# Mutating an antibody Fv against a DUF3791 domain-containing protein

The target was a bacterial DUF3791 domain-containing protein: MMANPILLQRKYARIIVLLATQLHISLAEALDCFMFSKTYEMMSEGIADLHCLSDDYLVEEILREQQNG

The starting Fv, numbered sequentially along each chain (H: marks heavy-chain residues, L: light-chain residues, and target residues have no prefix), was: VH: QVQLVQSGAEVKKPGSSVKVSCKASGGTLSNYVVGWVRQAPGQGLEWVGSVRPSIDFTNYARKFQGRVTITADKSSNIAYMELTSLRFEDTAVYYCARGTEGDTYDLSGSSYSGFDVWGQGTTVTVSS VL: QSALTQPPSASGSPGQSVTISCTGTYNKKERLYGFSWYQQHAGKVPKLMIFEVSKRPSGVPDRFSGSKSGNTASLTVSGLQAEDEADYYCSSSTNINIRTVFGGGTKLTVL

Folding the sequences together gives this model.
């Protein structure tokens, strides 16, 4: 199912704010971390309907990518 | 007025481990970044790693990956750094530090919180 | 190898301004965010002077200022005083795994 472009952009914004808040980093750094993530790559390509998953779940996936492991 | 108080000096043999504690008083660690920074004699500051206790997120400098474990106990307000397989070059003062409280609503943003509260340091000496 | 390069020393006379540089050199993938500056007097713990490129913590005089141009952050100490003689370290966050990096330090001498 194709995501509504406006709702998807709002979802991206919420995820970026959550990353910045939880990691104690700027919105600019959080944006960069999000845009370089495998999670964002998969969401932007419509893979596995990731855009339908909760913001918290997607944030946790991105945090896992960022840890040294 | 937050203070970070670290455990006392340690003398260790090569190949052993050390665990340094860092207790906060007059404030909390729970909603902050807690970092560990070391300084060998006559040398500069070197980041070892950090923990974000609220989300149980840890990250380490590449050179320490596999030898360091950083944890925090939110209920006791104590952070720990354990360094294993000690070498002579691990001789240093080890500081714990708490990050600044950033403002996440500013679009120009805090991209690094900086460490504004420092423990007194724990001297770890590795000798045979 | 340090990812942030500082000059090993800097000097100035009382009342003058001194600027200490901090230049990041990384591969195309790794970016630097949130430059900070620390002052450390001999035998003392470090003190945060600047965070988020240009912000001062409470209690730090406004003669300490920070700026950034491209990959180079700068700490400027104006109205130089004898007590400003110390080691100064820059620090930054990398976007790869949210790692912290310190520069090698600059010994500031007040002549």
């Amino acid at each position: 199912m194709m995501a509504n472009p406006i709702l998807l952009q709002r979802k991206y914004a919420r995820i970026i704010v959550l990353l910045a808040t939880q990691l104690h980093i700027s919105l600019a750094e959080a944006l960069d971390c999000f845009m370089f993530s495998k999670t964002y790559e998969m969401m932007s390509e419509g893979i596995a309907d990731l855009h339908c998953l909760s913001d918290d779940y997607l944030v946790e996936e991105i945090l896992r990518e960022q840890q040294n492991g | 007025q937050v203070q970070l108080v670290q455990s006392g000096a340690e003398v260790k043999k090569p190949g052993s481990s050390v665990k340094v504690s860092c207790k906060a008083s007059g404030g909390t660690l729970s909603n902050y970044v807690v970092g560990w920074v070391r300084q060998a004699p006559g040398q500069g500051l070197e980041w070892v790693g950090s923990v974000r206790p609220s989300i149980d997120f840890t990250n380490y400098a590449r050179k320490f990956q596999g030898r360091v474990t950083i944890t925090a106990d939110k209920s006791s307000n104590i952070a720990y750094m354990e360094l294993t397989s000690l070498r002579f070059e691990d001789t240093a003062v080890y500081y714990c530090a708490r990050g600044t409280e950033g403002d996440t609503y500013d679009l120009s943003g805090s991209s690094y919180s900086g460490f504004d509260v420092w423990g007194q340091g724990t001297t770890v000496t590795v000798s045979s | 190898q340090s990812a942030l390069t500082q000059p090993p020393s800097a000097s100035g006379s009382p009342g003058q301004s001194v600027t200490i540089s901090c230049t990041g050199t990384y591969n195309k993938k790794e970016r630097l965010y949130g430059f900070s500056w620390y002052q450390q007097h001999a035998g003392k713990v470090p003190k945060l002077m600047i965070f988020e490129v240009s912000k001062r913590p409470s209690g730090v005089p406004d003669r300490f200022s920070g700026s950034k141009s491209g990959n180079t952050a700068s700490l400027t100490v104006s109205g130089l005083q004898a007590e400003d003689e110390a080691d100064y370290y820059c620090s930054s966050s990398t976007n790869i795994n949210i790692r912290t990096v310190f520069g090698g330090g600059t010994k500031l001498t007040v002549l």

All structures here were modeled, so read every effect on binding as a prediction and not a measurement.

Design 1. Mutating L: tyrosine 33 to glutamine put the Fv far behind the starting design in the prediction. In CDR-L1, the tyrosine had rested against Ala28, Glu29 and Asp32 and hydrogen-bonded to Asp32. The mutant could not be placed reliably on the target. Glutamine can also donate a hydrogen bond, so the broad, rigid ring was probably part of what this site needed. The start remained the working design.

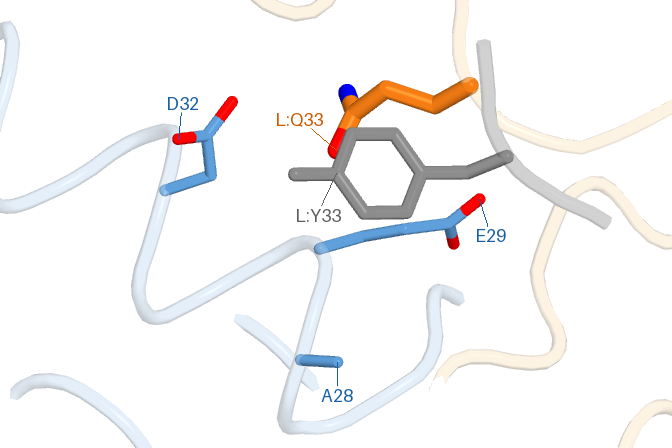
L: tyrosine 33 to glutamine beside Ala28, Glu29 and Asp32, with the old side chain in gray, the new one in orange and target residues in blue. Here and below, any dashes link polar atoms that lie close in one sampled model; the text follows the consensus of the predictions, so the two can differ.

Design 2. H: glycine 109 to tyrosine was combined with L: isoleucine 98 to threonine, and the pair was predicted to weaken binding greatly. H:Gly109, in CDR-H3, had only grazed Ser26, while L:Ile98, in CDR-L3, had lain against Leu23, Ile25 and Cys33. Threonine may have been too small and polar for that hydrophobic patch, or tyrosine may have stiffened or crowded the heavy-chain loop. No dependable pose emerged, and both mutations were dropped.

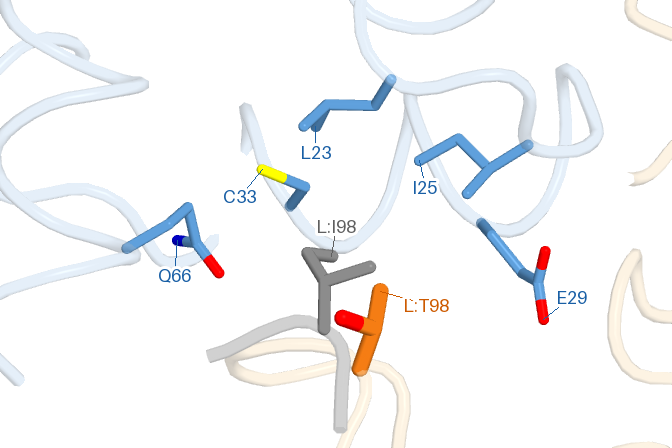
L: isoleucine 98 to threonine among Leu23, Ile25, Glu29, Cys33 and Gln66.

Design 3. The predicted effect of H: serine 111 to asparagine with L: tyrosine 33 to leucine was strongly negative. H:Ser111 had sat against Ser26, and the mutant's position on the target was uncertain. Leucine offers hydrophobic bulk but has neither the tyrosine's flat face nor its hydroxyl for Asp32. That loss would fit design 1, although the asparagine may have contributed. Neither was kept.

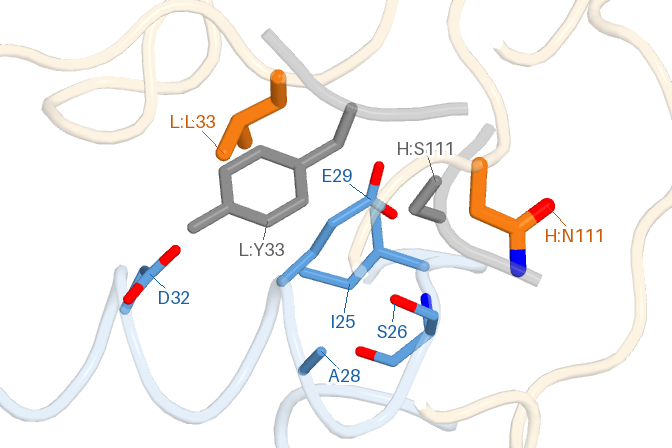
L: tyrosine 33 to leucine and H: serine 111 to asparagine, with Ile25, Ser26, Ala28, Glu29 and Asp32.

Design 4. With H: tyrosine 112 to arginine, the Fv came out behind in the prediction. This CDR-H3 tyrosine had made no consistent contact with the target, and the arginine version gave no trustworthy pose, so the contacts did not explain the decline. The working design was unchanged.

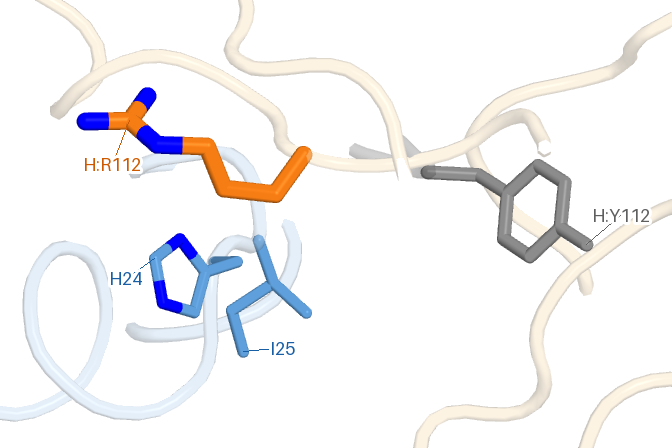
H: tyrosine 112 to arginine, laid onto the earlier design's pose near His24 and Ile25.

Design 5. H: tyrosine 32 to isoleucine was inferior by the score and was discarded. The tyrosine, in CDR-H1, had only brushed His24, and the mutant complex was not modeled with confidence. So faint a contact hardly explained the result, though the ring may have helped support its own loop.

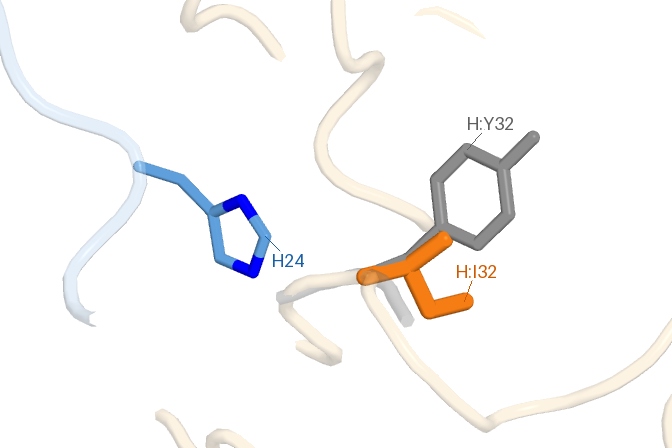
H: tyrosine 32 to isoleucine next to His24.

Design 6. Changing L: threonine 94 to leucine and L: arginine 99 to phenylalanine was predicted to weaken binding sharply. In CDR-L3, L:Thr94 had made marginal contact with Glu29, and L:Arg99 had no regular partner on the target. The mutant's pose was unreliable. Two new hydrophobic side chains might have disturbed the loop that presented L:Asn97 and L:Ile98, but the contacts gave no direct answer. Both were rejected.

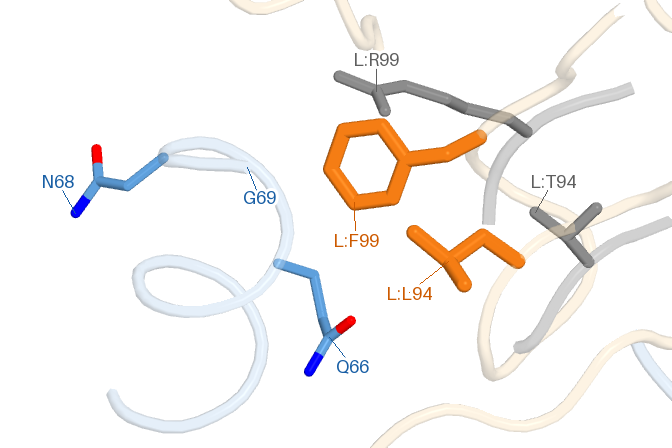
L: threonine 94 to leucine and L: arginine 99 to phenylalanine, with Gln66, Asn68 and Gly69.

Design 7. H: threonine 58 to asparagine, together with L: isoleucine 98 to threonine, came out far behind in the prediction and was set aside. H:Thr58, in CDR-H2, had hydrogen-bonded to Gln67 through its backbone, which asparagine could in principle also do. No convincing pose was found. L:Thr98 had now appeared in two poor designs, casting suspicion on the thinner hydrophobic cover over Leu23 and Ile25, but it was never tested alone.

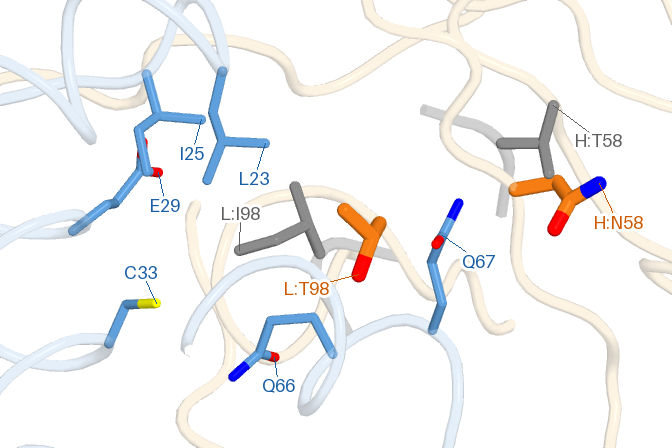
L: isoleucine 98 to threonine and H: threonine 58 to asparagine, with Leu23, Ile25, Glu29, Cys33, Gln66 and Gln67.

Design 8. For L: tyrosine 33 to lysine, the predicted effect was large and negative. A positive charge might seem to suit Glu29 and Asp32, yet the mutant settled into no reliable pose. Glutamine, leucine and lysine all lacked the ring and its hydroxyl, suggesting that the site favored flat packing and a hydrogen bond from the same residue. The tyrosine stayed.

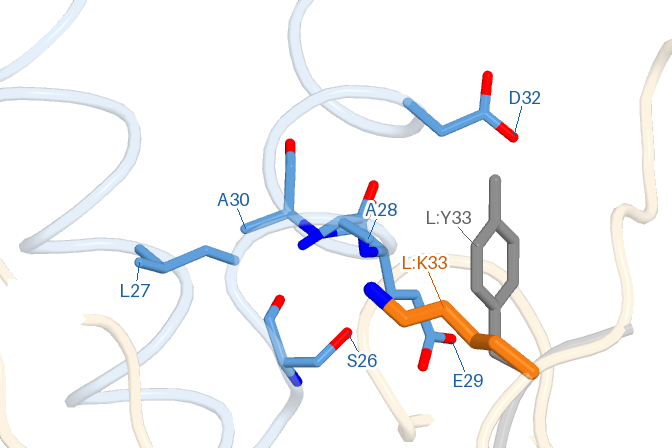
L: tyrosine 33 to lysine, laid onto the earlier design's pose near Ala28, Glu29 and Asp32.

Design 9. H: serine 113 to tyrosine was predicted to strengthen binding. The serine, in CDR-H3, had scarcely reached His24. The tyrosine packed against Ile25 and Ser26 and hydrogen-bonded to both the Ser26 backbone and Glu29, while H:Leu107 gained contact with Leu27. A long ring with a polar tip apparently suited this spot, where a target loop met an acidic helix. This became the working design.

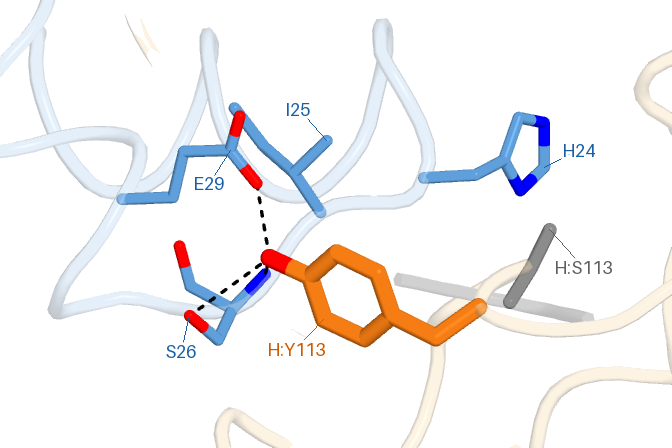
H: serine 113 to tyrosine with His24, Ile25, Ser26 and Glu29.

Design 10. Mutating H: phenylalanine 57 to tryptophan brought the Fv out ahead in the prediction. The phenylalanine, in CDR-H2, had nestled against Leu23, Leu63, Gln66 and Gln67. Tryptophan preserved that packing and added a hydrogen bond to the Leu63 backbone. Its ring NH, which phenylalanine lacks, was the likely source of the gain. The mutation joined H:Tyr113 in the working design.

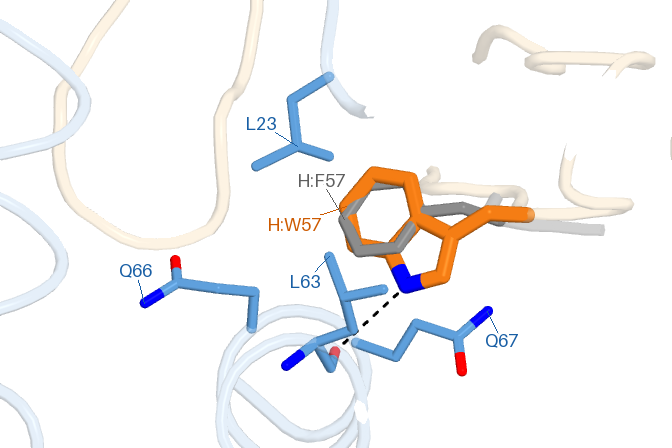
H: phenylalanine 57 to tryptophan among Leu23, Leu63, Gln66 and Gln67.

Design 11. L: asparagine 95 to valine was far inferior by the score. In the working design, this CDR-L3 asparagine had both packed against Asp32 and hydrogen-bonded to it. The valine mutant could not be positioned with confidence. A nonpolar side chain offers a carboxylate no hydrogen bond and may shield it from water, a plausible reason for the decline. The asparagine was retained.

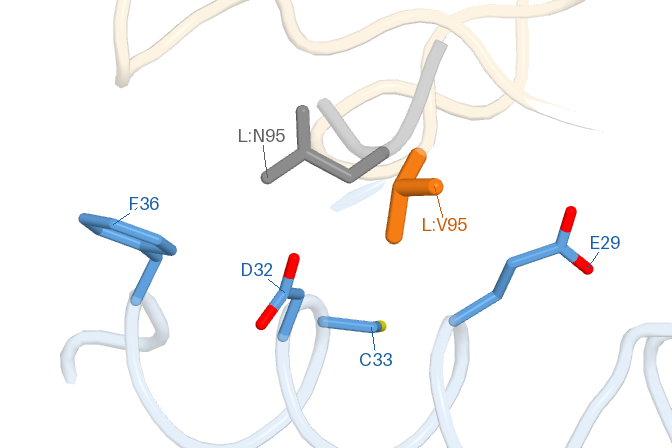
L: asparagine 95 to valine with Glu29, Asp32, Cys33 and Phe36.

Design 12. Pairing H: tryptophan 57 to alanine with L: arginine 99 to serine had a strongly negative predicted effect. Alanine removed the ring that had covered Leu23 and Leu63. Serine replaced an arginine that, in the working design, had hydrogen-bonded to the backbone of the terminal Gly69. The lost ring seemed the bigger change, but the pose was uncertain and the two effects could not be separated. Neither mutation was adopted.

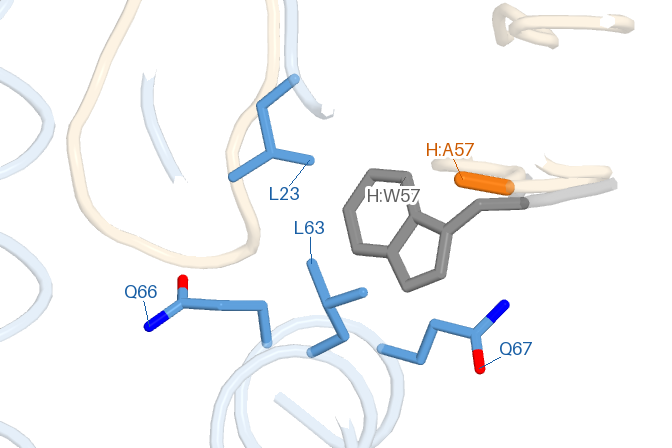
H: tryptophan 57 to alanine, laid onto the earlier design's pose near Leu23, Leu63, Gln66 and Gln67.

Design 13. L: asparagine 97 to arginine fell far behind in the prediction and was dropped. The asparagine, in CDR-L3, had packed against Gln66 and Gly69. Its side chain had hydrogen-bonded to the Gln66 backbone, and its own backbone to the Gln66 side chain. Arginine yielded no dependable pose, perhaps because it was too long for such a close, reciprocal fit.

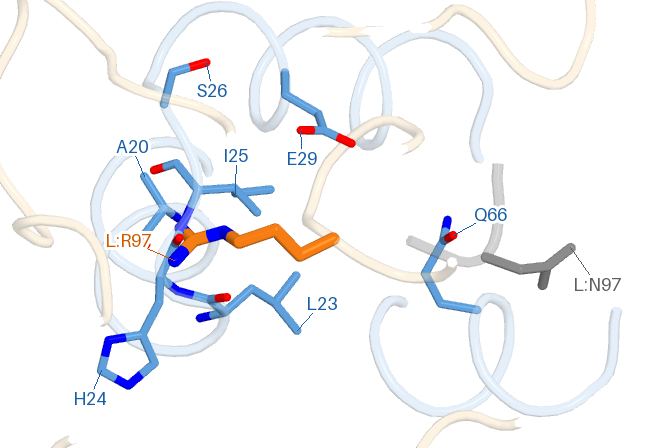
L: asparagine 97 to arginine, laid onto the earlier design's pose with Leu23, Ile25, Glu29 and Gln66 among the residues drawn.

Design 14. H: serine 54 to valine with H: tyrosine 112 to phenylalanine was predicted to weaken binding. H:Ser54, in CDR-H2, had skimmed His24, whereas valine made no lasting contact. H:Tyr112 had by now come to lie against His24 and Ile25, with a backbone-to-backbone hydrogen bond to His24. Phenylalanine kept the His24 contacts but lost Ile25, and L:Arg31 lost its packing on Phe36. The thinner packing may explain the result, though neither mutation could be singled out. The working design stood.

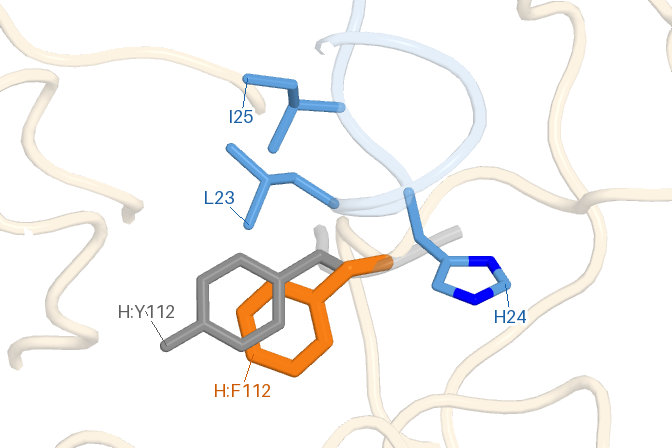
H: tyrosine 112 to phenylalanine beside Leu23, His24 and Ile25.

Design 15. The predicted effect of L: serine 93 to leucine was negative. This CDR-L3 serine had hydrogen-bonded to Glu29, while leucine merely grazed Ile25. The Fv shifted on the target, and H:Tyr113 lost its packing and hydrogen bonds with Ser26. Glu29 seemed to need a polar partner here, and the leucine was not carried forward.

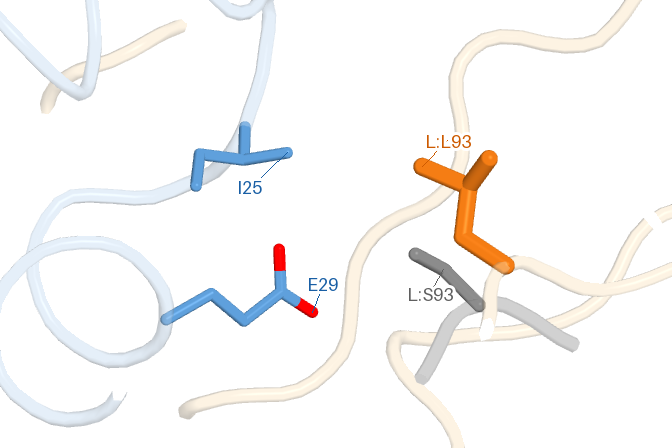
L: serine 93 to leucine with Ile25 and Glu29.

Design 16. H: tyrosine 112 to serine, combined with L: serine 93 to arginine, came out ahead in the prediction. L:Arg93 formed a salt bridge with Glu29 in place of the serine's hydrogen bond. H:Ser112 gave up the tyrosine's His24 contacts and packed against Ile25 and Ser26. As the pose shifted, H:Tyr113 traded its Ile25 packing and Ser26 hydrogen bonds for packing on His24, and L:Ile98 reached Gln66. L:Glu52, in CDR-L2, ended up near the like-charged Glu29, a possible cost. The salt bridge and the rearranged CDR-H3 contacts may both have helped, since neither mutation was tested alone. Both entered the working design.

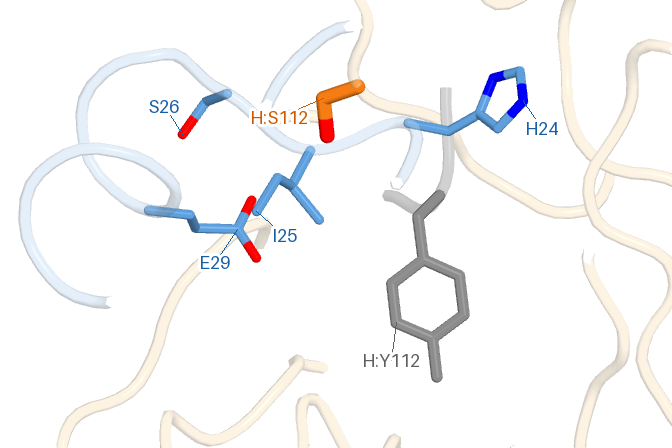
H: tyrosine 112 to serine, with the old binder laid onto the new pose beside His24, Ile25, Ser26 and Glu29.

Design 17. Changing H: tyrosine 32 to phenylalanine and L: arginine 31 to valine was predicted to weaken binding substantially. H:Phe32 brushed His24 just as the tyrosine had. L:Arg31, in CDR-L1, had formed a salt bridge with Asp32 and leaned on Phe36, and valine held neither contact. H:Ser112 and H:Tyr113 exchanged some packing for hydrogen bonds to His24, Ser26 and Glu29, and L:Glu52 was no longer close to Glu29, but these changes evidently did not compensate. Losing the arginine was the likeliest cause, although design 5 had shown that H:Tyr32 was sensitive too. Both mutations were discarded.

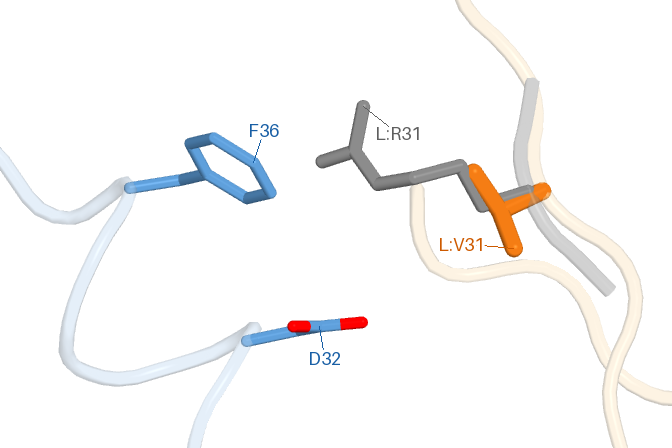
L: arginine 31 to valine with Asp32 and Phe36.

Design 16 was the best overall, with a confidently modeled interface and a large predicted advantage over the start. It carried H:Trp57, H:Ser112, H:Tyr113 and L:Arg93.

Its sequence was: VH: QVQLVQSGAEVKKPGSSVKVSCKASGGTLSNYVVGWVRQAPGQGLEWVGSVRPSIDWTNYARKFQGRVTITADKSSNIAYMELTSLRFEDTAVYYCARGTEGDTYDLSGSSSYGFDVWGQGTTVTVSS VL: QSALTQPPSASGSPGQSVTISCTGTYNKKERLYGFSWYQQHAGKVPKLMIFEVSKRPSGVPDRFSGSKSGNTASLTVSGLQAEDEADYYCSSRTNINIRTVFGGGTKLTVL

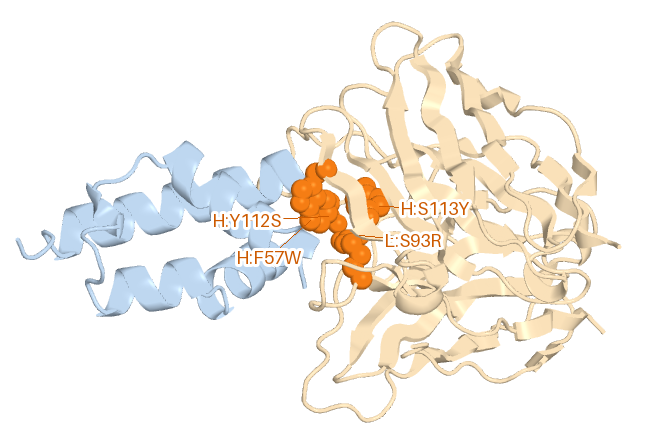
The whole final complex, with the target in pale blue, the Fv in pale orange and the side chains that differ from the start as orange spheres.

Against this target, the predictions favored positive charges and hydrogen-bond donors facing the acidic helix: L:Arg93 at Glu29, L:Arg31 at Asp32, and the ring and hydroxyl of L:Tyr33 spanning the two. They favored hydrophobic cover over Leu23 and Ile25, from L:Ile98 and from H:Trp57, whose ring could also hydrogen-bond to the Leu63 backbone. The compact amide of L:Asn97 suited Gln66. Along the loop from His24 to Ser26, they favored H:Tyr113, with a small H:Ser112 beside it when L:Arg93 was also present.

The predictions argued against replacing L:Tyr33, even with a positive residue, and against nonpolar side chains in place of L:Arg31, L:Ser93 or L:Asn95 near the acidic pair. They also disfavored a long side chain in place of L:Asn97 and, on the evidence of paired mutations only, smaller ones in place of H:Trp57 or L:Ile98. Even a residue with little target contact, such as H:Tyr32, was not necessarily free to change.